Biochemist: The target is a PaaI family thioesterase from Bacillota, and the binder is a nanobody.

Target: MQWHVRRCERGWKLVSARFCACVRKGEKSLNEFEQRVEHFIALRTRAADTINAMVEMELVSADEESCTMTLRFPLRHWEMNPVGRTHGGILCTLLDMAMGGIAYACSDADFTPTIQMSVNFVKGSETGEDLYVKAVCDHCGSRMLMTRAVARLKPGDVVATAVGSYANNKKKAES

Starting nanobody: EVQLVESGGGVVQPGGSLRLSCVASRIISKYSVRAWYRQTPGNQRDWLATIVYSGLTLYADSVKGRFTVSRDNAKNTVYLQMNSLRPEDTALYYCRDDTRVYWGQGTLVTVSS

In silico complex, binder last:
């Protein structure tokens, strides 16, 4: 595992040329999973005005042992359908972001494009509510990553459930 | 809501340096993200650099080695140090964070041609 992490300037970075994470002197080092989680939340900034950048999102927690990530999505008016409920496509987007994110964080992939998703829409949600999406990567294969997620307003208040599979894709290696 | 104010722009000669600042009204979480962009008239905003509160940095290939993003968490401020400036760097510079809000006024950098 450590052969993929190397020191840069005043810290250490992933061995892959696509990842350079430097931790300033005096801060605790991040393990590889934590670095990938941070990279996931940072990558959406690379293209302003994309749906991933327009969606408000906060990382609540991420746990390597259980391969689990929880994201909070404050729901805004532009995300609603004409009757004032969260658009089904927006729910799919939020679920896809969370499942793709944990798939990325728990793997060695450079990117994790969606192969398929299946979503159950359980109840509506609306502007001003906080949607919590908990995603789990159940299988981290060399080619495919199998995930599931649940979207809730609060414990026991399910809005949607999903399963999805993601490709474990790599760009040409540079070491 | 988080409000961001860019500052530090100005006029410099080619080869010169400037330091831009992005001051936030508050920090939301240790996973918060700040990013720098620039825009010329008639073009899309180009991403330049990103810093996560914890210290992770990412750079666009066009500015690697010349621009450095850094943070001062006590002041809720992110900096963009721009060195070896070229006329092509003339643009309006913006910062954003992960709590999607608006684009601010930006700060103008002019590199004399």
């Amino acid at each position: 595992m450590q052969w993929h992490v190397r020191r840069c300037e005043r810290g250490w970075k992933l061995v892959s040329a696509r990842f350079c994470a430097c931790v300033r002197k005096g801060e605790k080092s991040l393990n590889e999973f934590e670095q990938r989680v941070e990279h996931f939340i940072a990558l959406r900034t690379r293209a302003a005005d994309t749906i991933n950048a327009m969606v408000e999102m906060e990382l609540v927690s991420a746990d390597e042992e259980s391969c689990t990530m929880t994201l909070r999505f404050p729901l805004r008016h532009w995300e609603m359908n004409p009757v004032g409920r969260t658009h089904g496509g927006i729910l799919c987007t939020l679920l896809d972001m969370a499942m793709g994110g944990i798939a990325y964080a728990c793997s060695d992939a450079d990117f994790t494009p969606t192969i398929q998703m299946s979503v159950n829409f359980v109840k509506g949600s609306e502007t001003g509510e906080d949607l919590y999406v908990k995603a789990v990567c159940d299988h981290c294969g060399s080619r495919m990553l199998m995930t599931r997620a649940v979207a809730r307003l609060k414990p026991g208040d399910v809005v949607a459930t999903a399963v999805g599979s993601y490709a474990n894709n790599k760009k040409k290696a540079e070491s | 809501e988080v409000q961001l104010v860019e500052s530090g722009g100005g006029v410099v000669q080619p080869g010169g340096s400037l330091r831009l600042s992005c001051v936030a009204s508050r920090i939301i979480s240790k996973y918060s993200v700040r990013a720098w962009y620039r825009q010329t008239p008639g073009n899309q905003r180009d991403w330049l650099a990103t810093i996560v509160y914890s210290g992770l940095t990412l750079y666009a290939d066009s500015v690697k080695g010349r621009f450095t993003v850094s943070r001062d968490n006590a002041k809720n401020t992110v900096y963009l140090q721009m060195n070896s400036l070229r006329p092509e760097d003339t643009a309006l510079y913006y910062c954003r964070d992960d709590t999607r809000v608006y684009w601010g006024q930006g700060t103008l950098v002019t590199v004399s041609s």

How do they sit together?

Structural biologist: Every structure and binding effect here is computed, not measured. Numbering runs sequentially along each chain, not by an antibody scheme. The nanobody lies along the target helix running through Glu38 to Arg46. Its CDR1 residues Tyr31 and Val33 meet target Ile41, while CDR2 covers target Glu38, His39 and Ala42. Binder Tyr37 and Thr50 hydrogen-bond to target Thr45, and framework Trp47 and Trp103 rest on target Arg46 and Ala48, respectively.

Biochemist: Say we engineer V33I into the binder's CDR1. Gain, loss, or no real change?

Structural biologist: No real change is predicted. Isoleucine packs against target Ile41 as valine does, while binder Tyr31 loses that contact. The extra carbon seems to buy nothing, so the starting design remains the incumbent, our best so far.

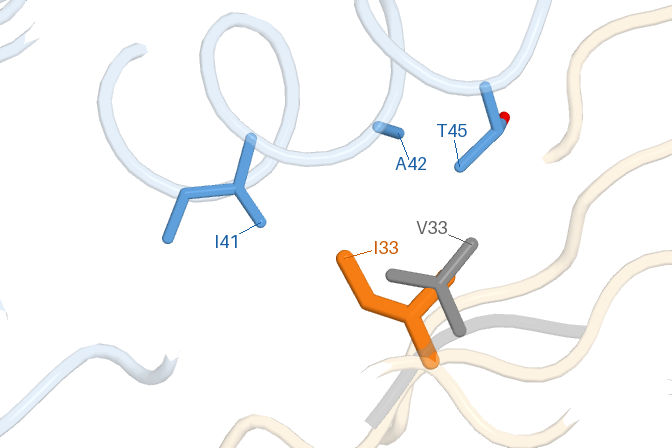
V33I near target Ile41, Ala42 and Thr45, with the old side chain gray, the new one orange and target residues blue. In every panel, a dashed line is a polar contact in that particular model; the text follows the consensus of the predictions, so the two can differ.

Biochemist: If L56P is made in CDR2, does binding suffer?

Structural biologist: Yes, predicted binding suffers badly. Leucine lies against target Glu38 and His39, but with proline no reliable pose emerges. Proline restricts the backbone and lacks an amide hydrogen, so it may distort the loop.

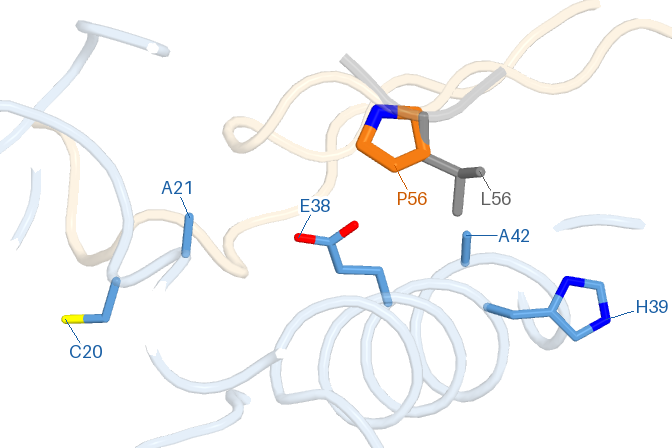
L56P beside target Glu38, His39 and Ala42.

Biochemist: Could R96T, in CDR3, cost the binder some grip?

Structural biologist: Yes, the predicted grip loosens drastically. Arginine only grazes target Ala48 and Ala53, yet the threonine candidate cannot be placed with confidence. Such light contacts don't explain so large a loss.

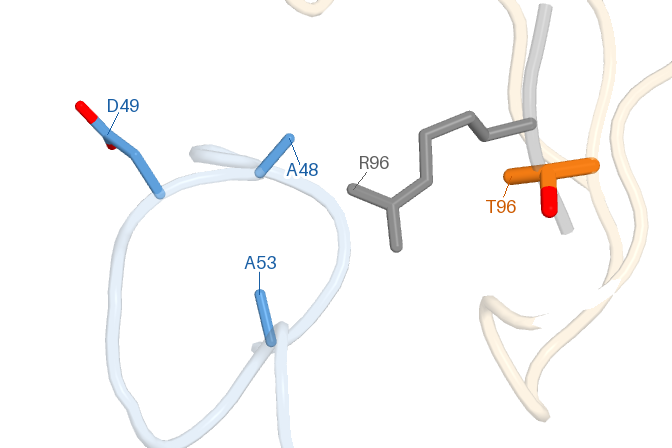
R96T near target Ala48, Asp49 and Ala53.

Biochemist: Say we put Y31R into CDR1. Gain, loss, or neither?

Structural biologist: A predicted gain. Tyrosine packs on target Glu38, Ile41 and Leu59; arginine keeps Leu59 and hydrogen-bonds to the target's Val60 backbone. Binder Ser29, Tyr53 and Thr57 also pick up contacts, so the benefit may be spread around. This candidate becomes the incumbent.

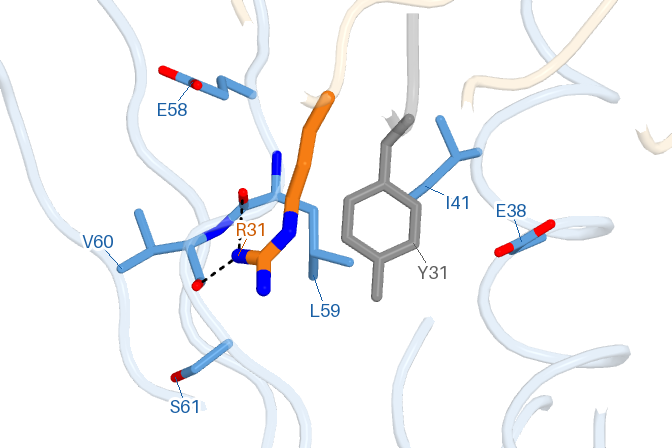
Y31R among target Glu38, Ile41, Leu59 and Val60.

Biochemist: If we add D98A in CDR3, does binding suffer?

Structural biologist: No, it is predicted to improve. Aspartate makes a salt bridge with target Arg44 and a backbone hydrogen bond with target Met57. Alanine gives up both, and its backbone bonds to Arg44 instead. The contacts don't explain the gain, though stripping water from a carboxylate can cost more than a salt bridge repays. D98A joins Y31R in the incumbent.

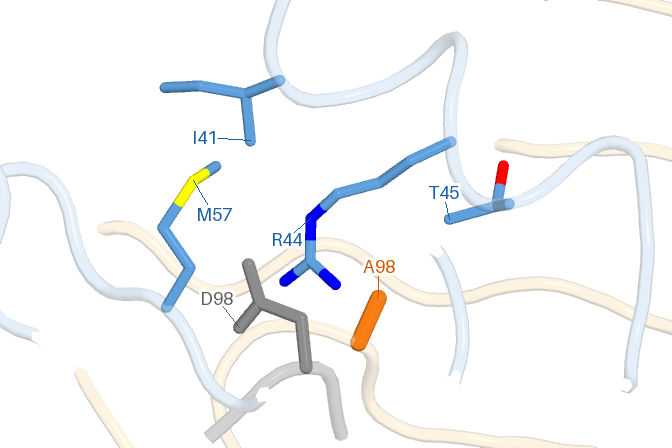
D98A near target Arg44 and Met57.

Biochemist: Could V52Y, in CDR2, weaken the grip?

Structural biologist: Yes, the modelled grip loosens. Valine touches only target Glu38, while tyrosine also reaches Ala42 and hydrogen-bonds to His39. However, binder Ser29 and Arg31 lose their hydrogen bonds to the target. The bulky ring may win local contacts at CDR1's expense.

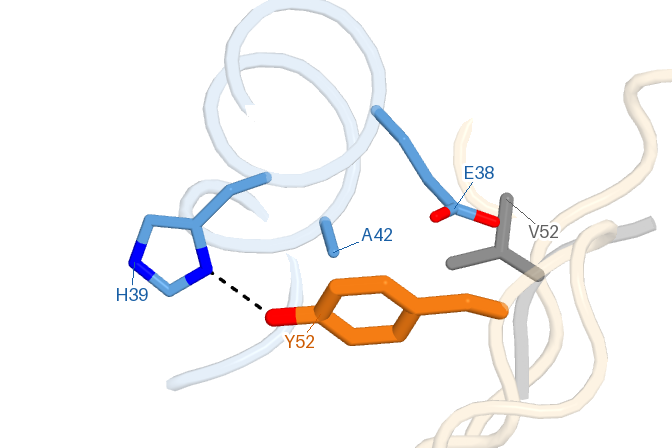
V52Y against target Glu38, His39 and Ala42.

Biochemist: Say we introduce V101A in CDR3. Which way does binding go?

Structural biologist: Neither way, by prediction. Alanine packs against target Glu56 just as valine does, so a methyl group seems sufficient here. The incumbent keeps valine.

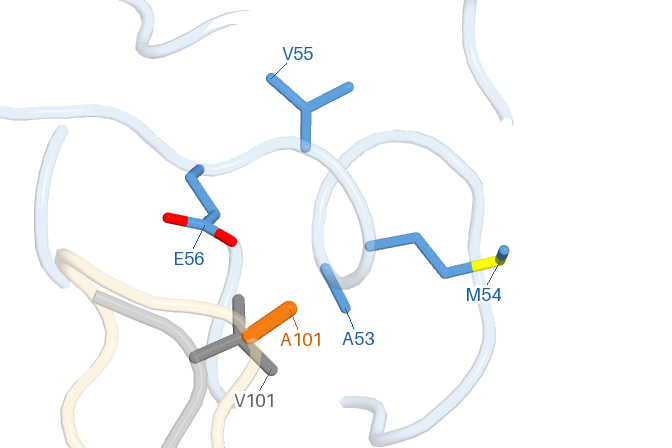
V101A beside target Met54 and Glu56.

Biochemist: If S54Y is made in CDR2, does binding suffer?

Structural biologist: Yes, it is expected to suffer. Serine touches target Leu30 and hydrogen-bonds to target Glu38. Tyrosine packs on both but loses the bond, and the pose shifts, costing binder Arg31 and Arg96 hydrogen bonds too. A small hydroxyl side chain apparently fits better.

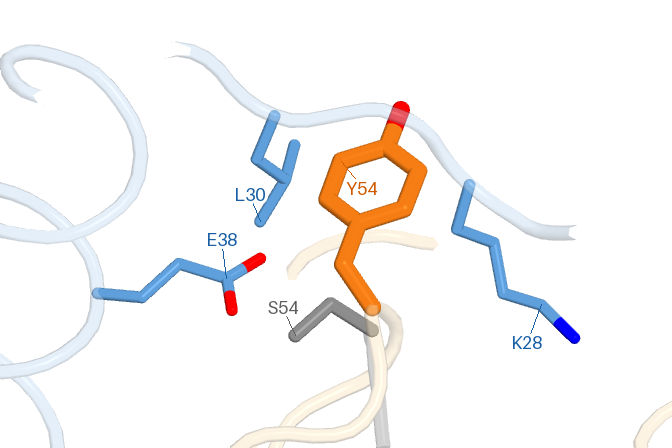
S54Y near target Leu30 and Glu38.

Biochemist: Could S54D cost some grip?

Structural biologist: Yes, the predicted loss is severe. Aspartate replaces a hydrogen-bond donor with a negative charge close to target Glu38, so repulsion is the likely cause. Binder Arg100 also loses its salt bridge to target Glu56.

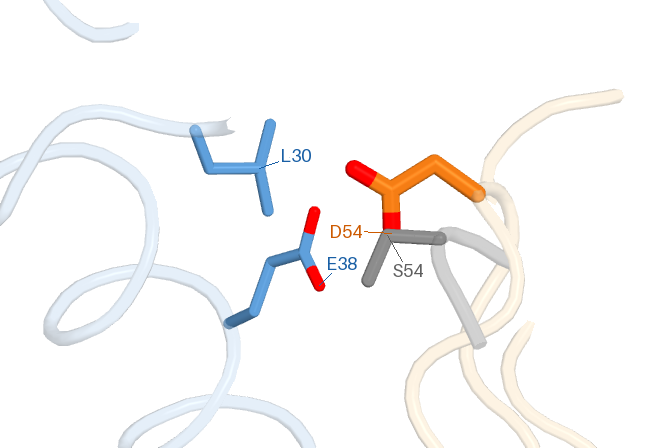
S54D near target Leu30 and Glu38.

Biochemist: Say we combine G55T in CDR2 with R96L in CDR3. Gain, loss, or no change?

Structural biologist: A predicted loss. Glycine has no steady target contact, and threonine only brushes target Leu30 and Glu38. In the incumbent, binder Arg96 sits near the like-charged target Arg44 but packs on target Ala53 and hydrogen-bonds to its backbone. Leucine holds no lasting contact. Either replacement could be responsible.

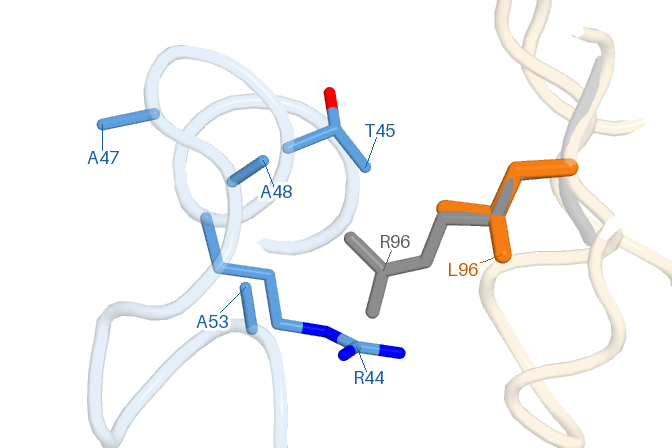
R96L near target Arg44, Ala48 and Ala53.

Biochemist: If G55A is made alone, does binding suffer?

Structural biologist: Yes, computed binding falls. Neither residue touches the target steadily, although binder Arg100 loses its salt bridge to target Glu56. Direct contacts offer no explanation; perhaps the CDR2 turn needs backbone angles that glycine adopts most easily.

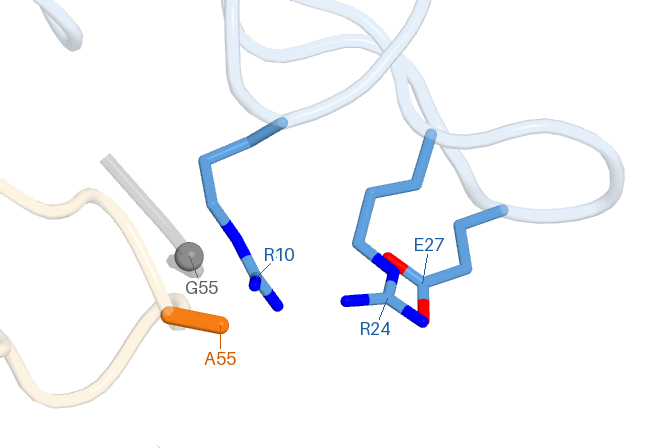
G55A with target Arg10, Arg24 and Glu27.

Biochemist: Could R31K together with V52A loosen the grip?

Structural biologist: No, the predicted grip tightens. Lysine gives up arginine's hydrogen bonds to the target backbone at Leu59 and Val60 and finds no steady partner, while alanine keeps valine's contact with target Glu38. Binder Val33 gains packing on target Ile41 and Ala42, and binder Gln44 on target Asp49, though a few other contacts go. A smaller residue at 52 may let the binder settle against the helix, but neither replacement can be credited alone. Both enter the incumbent.

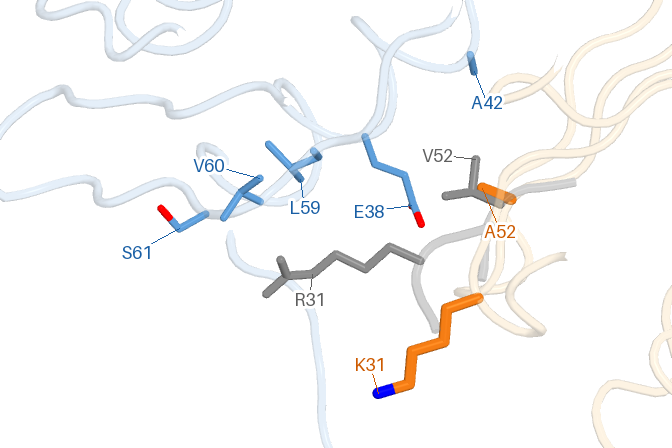
R31K and V52A with target Glu38, Ala42, Leu59 and Val60.

Biochemist: Say we pair L56W in CDR2 with T99I in CDR3. What happens to binding?

Structural biologist: It is predicted to drop. Tryptophan extends leucine's contact with target His39 to Glu38 and Ala42, hydrogen-bonding to Glu38, but binder Thr50 and Leu58 lose Ala42. Isoleucine packs on target Met57 and Glu58 as threonine does. The large ring may displace its neighbours, though the two effects can't be separated.

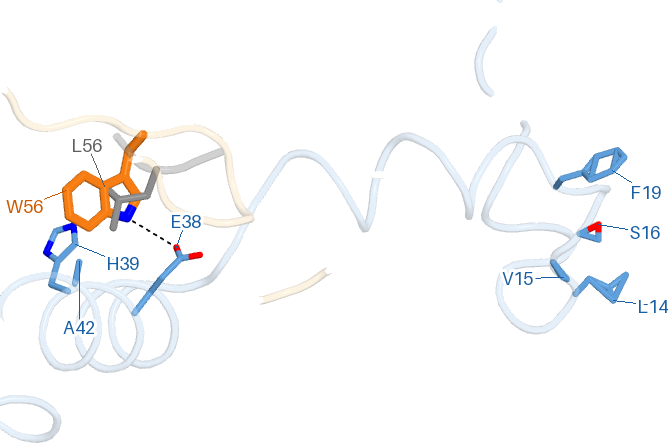
L56W against target Glu38, His39 and Ala42.

Biochemist: If Y53T is made in CDR2, does binding suffer?

Structural biologist: Yes, according to the prediction. Both residues merely skim target Glu38, and binder Gln44 loses target Asp49. The local contacts leave this unexplained; the ring might help shape the loop.

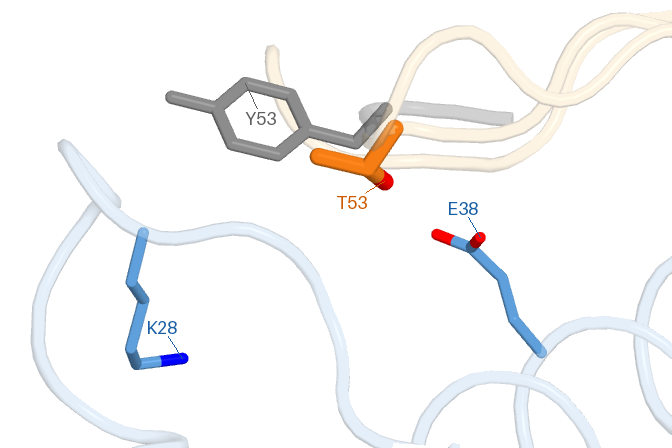
Y53T near target Lys28 and Glu38.

Biochemist: Could R96W cost the binder some grip?

Structural biologist: Yes, the modelled grip loosens greatly. Arginine packs on target Ala53 and bonds to its backbone, whereas tryptophan yields no trustworthy pose. Since threonine and leucine candidates also lose ground, this site probably favors a long, flexible hydrogen-bond donor.

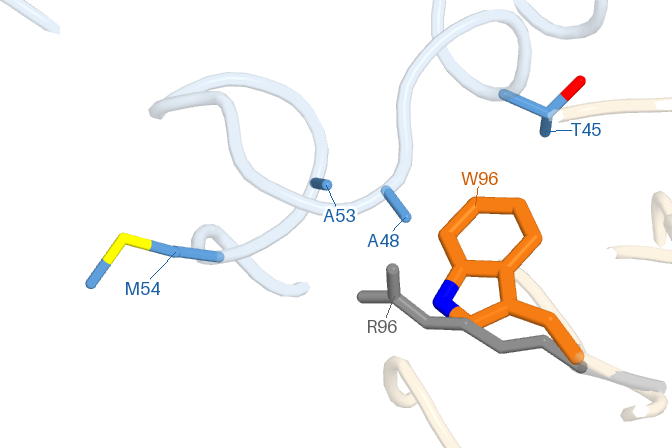
R96W laid onto the earlier design's pose, near target Thr45, Ala48 and Ala53.

Biochemist: Say we engineer L56H into CDR2. Gain, loss, or neither?

Structural biologist: A computed loss. Leucine packs against target His39, while histidine makes only glancing contact with it and with target Glu38. A medium-sized aliphatic side chain seems to suit this spot better than a ring.

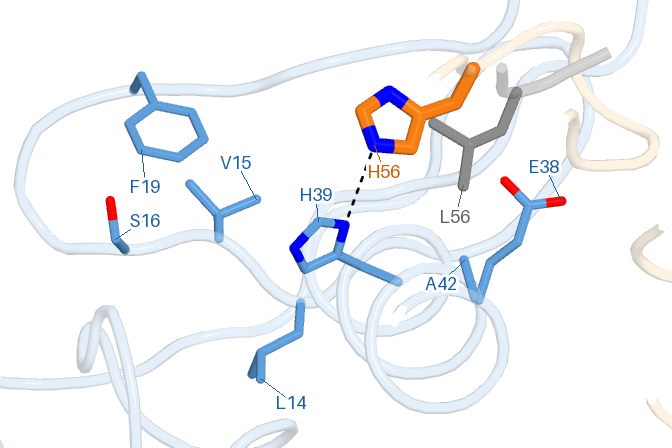
L56H beside target Glu38 and His39.

Biochemist: If Y53T and V101L are made together, does binding suffer?

Structural biologist: Yes, predicted binding weakens. Thr53 gains a hydrogen bond from its backbone to target Glu38, and Leu101 keeps valine's packing on target Met54 and Glu56. The pose shifts, and binder Gln44 again loses target Asp49. Y53T is unfavorable alone, so leucine may be blameless, but it offers no rescue.

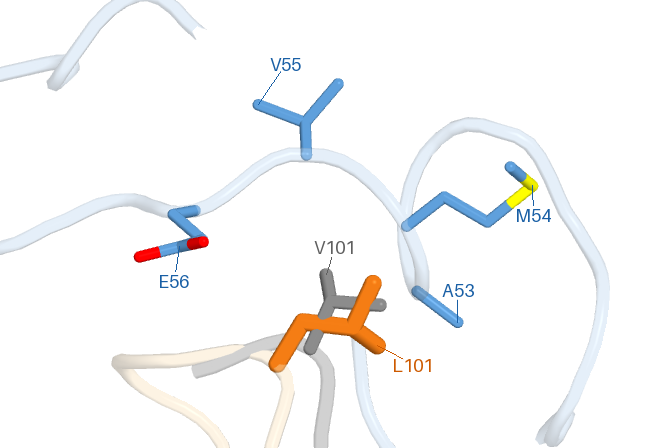
V101L beside target Met54 and Glu56.

Biochemist: Could V101G loosen the grip?

Structural biologist: Yes, it is expected to loosen. Glycine gives up the packing on target Met54 and Glu56 and scarcely reaches Met57. The pose shifts, and binder Arg96 comes away from target Ala53. Alanine is tolerated in an earlier incumbent, so some side chain here probably helps seat CDR3.

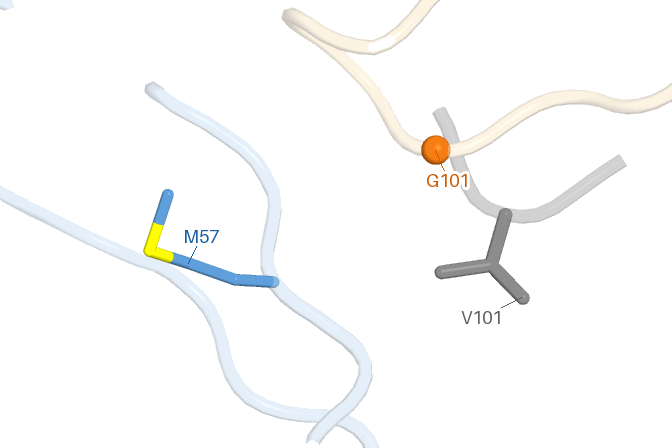
V101G near target Met57, with the old binder laid onto the new pose.

Biochemist: Which design comes out best overall?

Structural biologist: The one carrying Y31K, V52A and D98A relative to the start. Its predicted binding is far better, and its interface is modelled with confidence.

Final nanobody: EVQLVESGGGVVQPGGSLRLSCVASRIISKKSVRAWYRQTPGNQRDWLATIAYSGLTLYADSVKGRFTVSRDNAKNTVYLQMNSLRPEDTALYYCRDATRVYWGQGTLVTVSS

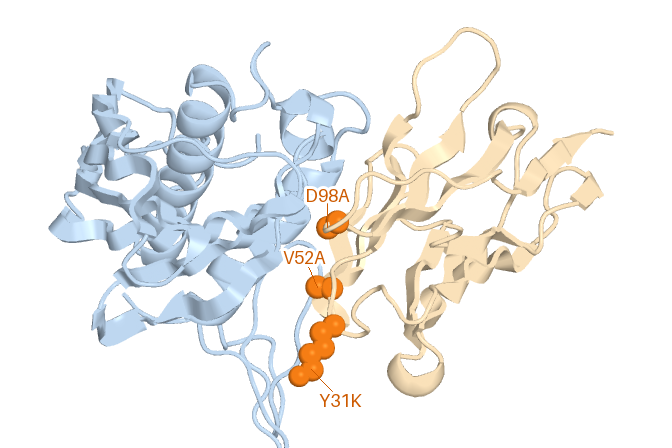
The final complex, with the target pale blue, the binder pale orange and side chains that differ from the start as orange spheres.

Biochemist: So what does this target want from a binder?

Structural biologist: The predictions favor close, largely nonpolar cover of its helix. Binder Val33, Ala35, Trp47, Leu56 and Leu58 supply that, while Tyr37 and Thr50 hydrogen-bond to target Thr45 and Trp103 covers target Ala48. Several of these are never varied, so their role rests on the structure alone.

In CDR2, the predictions favor a small residue at 52, tyrosine at 53, serine at 54 to bond with target Glu38, glycine at 55 and leucine at 56. In CDR3, they favor arginine at 96 reaching target Ala53, alanine over aspartate at 98, and a modest nonpolar side chain at 101. Binder position 31 need not touch the target.

They disfavor negative charge beside target Glu38, aromatic rings at binder positions 52, 54 and 56, proline at 56, glycine at 101 and replacing Arg96. More contacts at one residue do not guarantee better predicted binding, because its neighbours may lose theirs.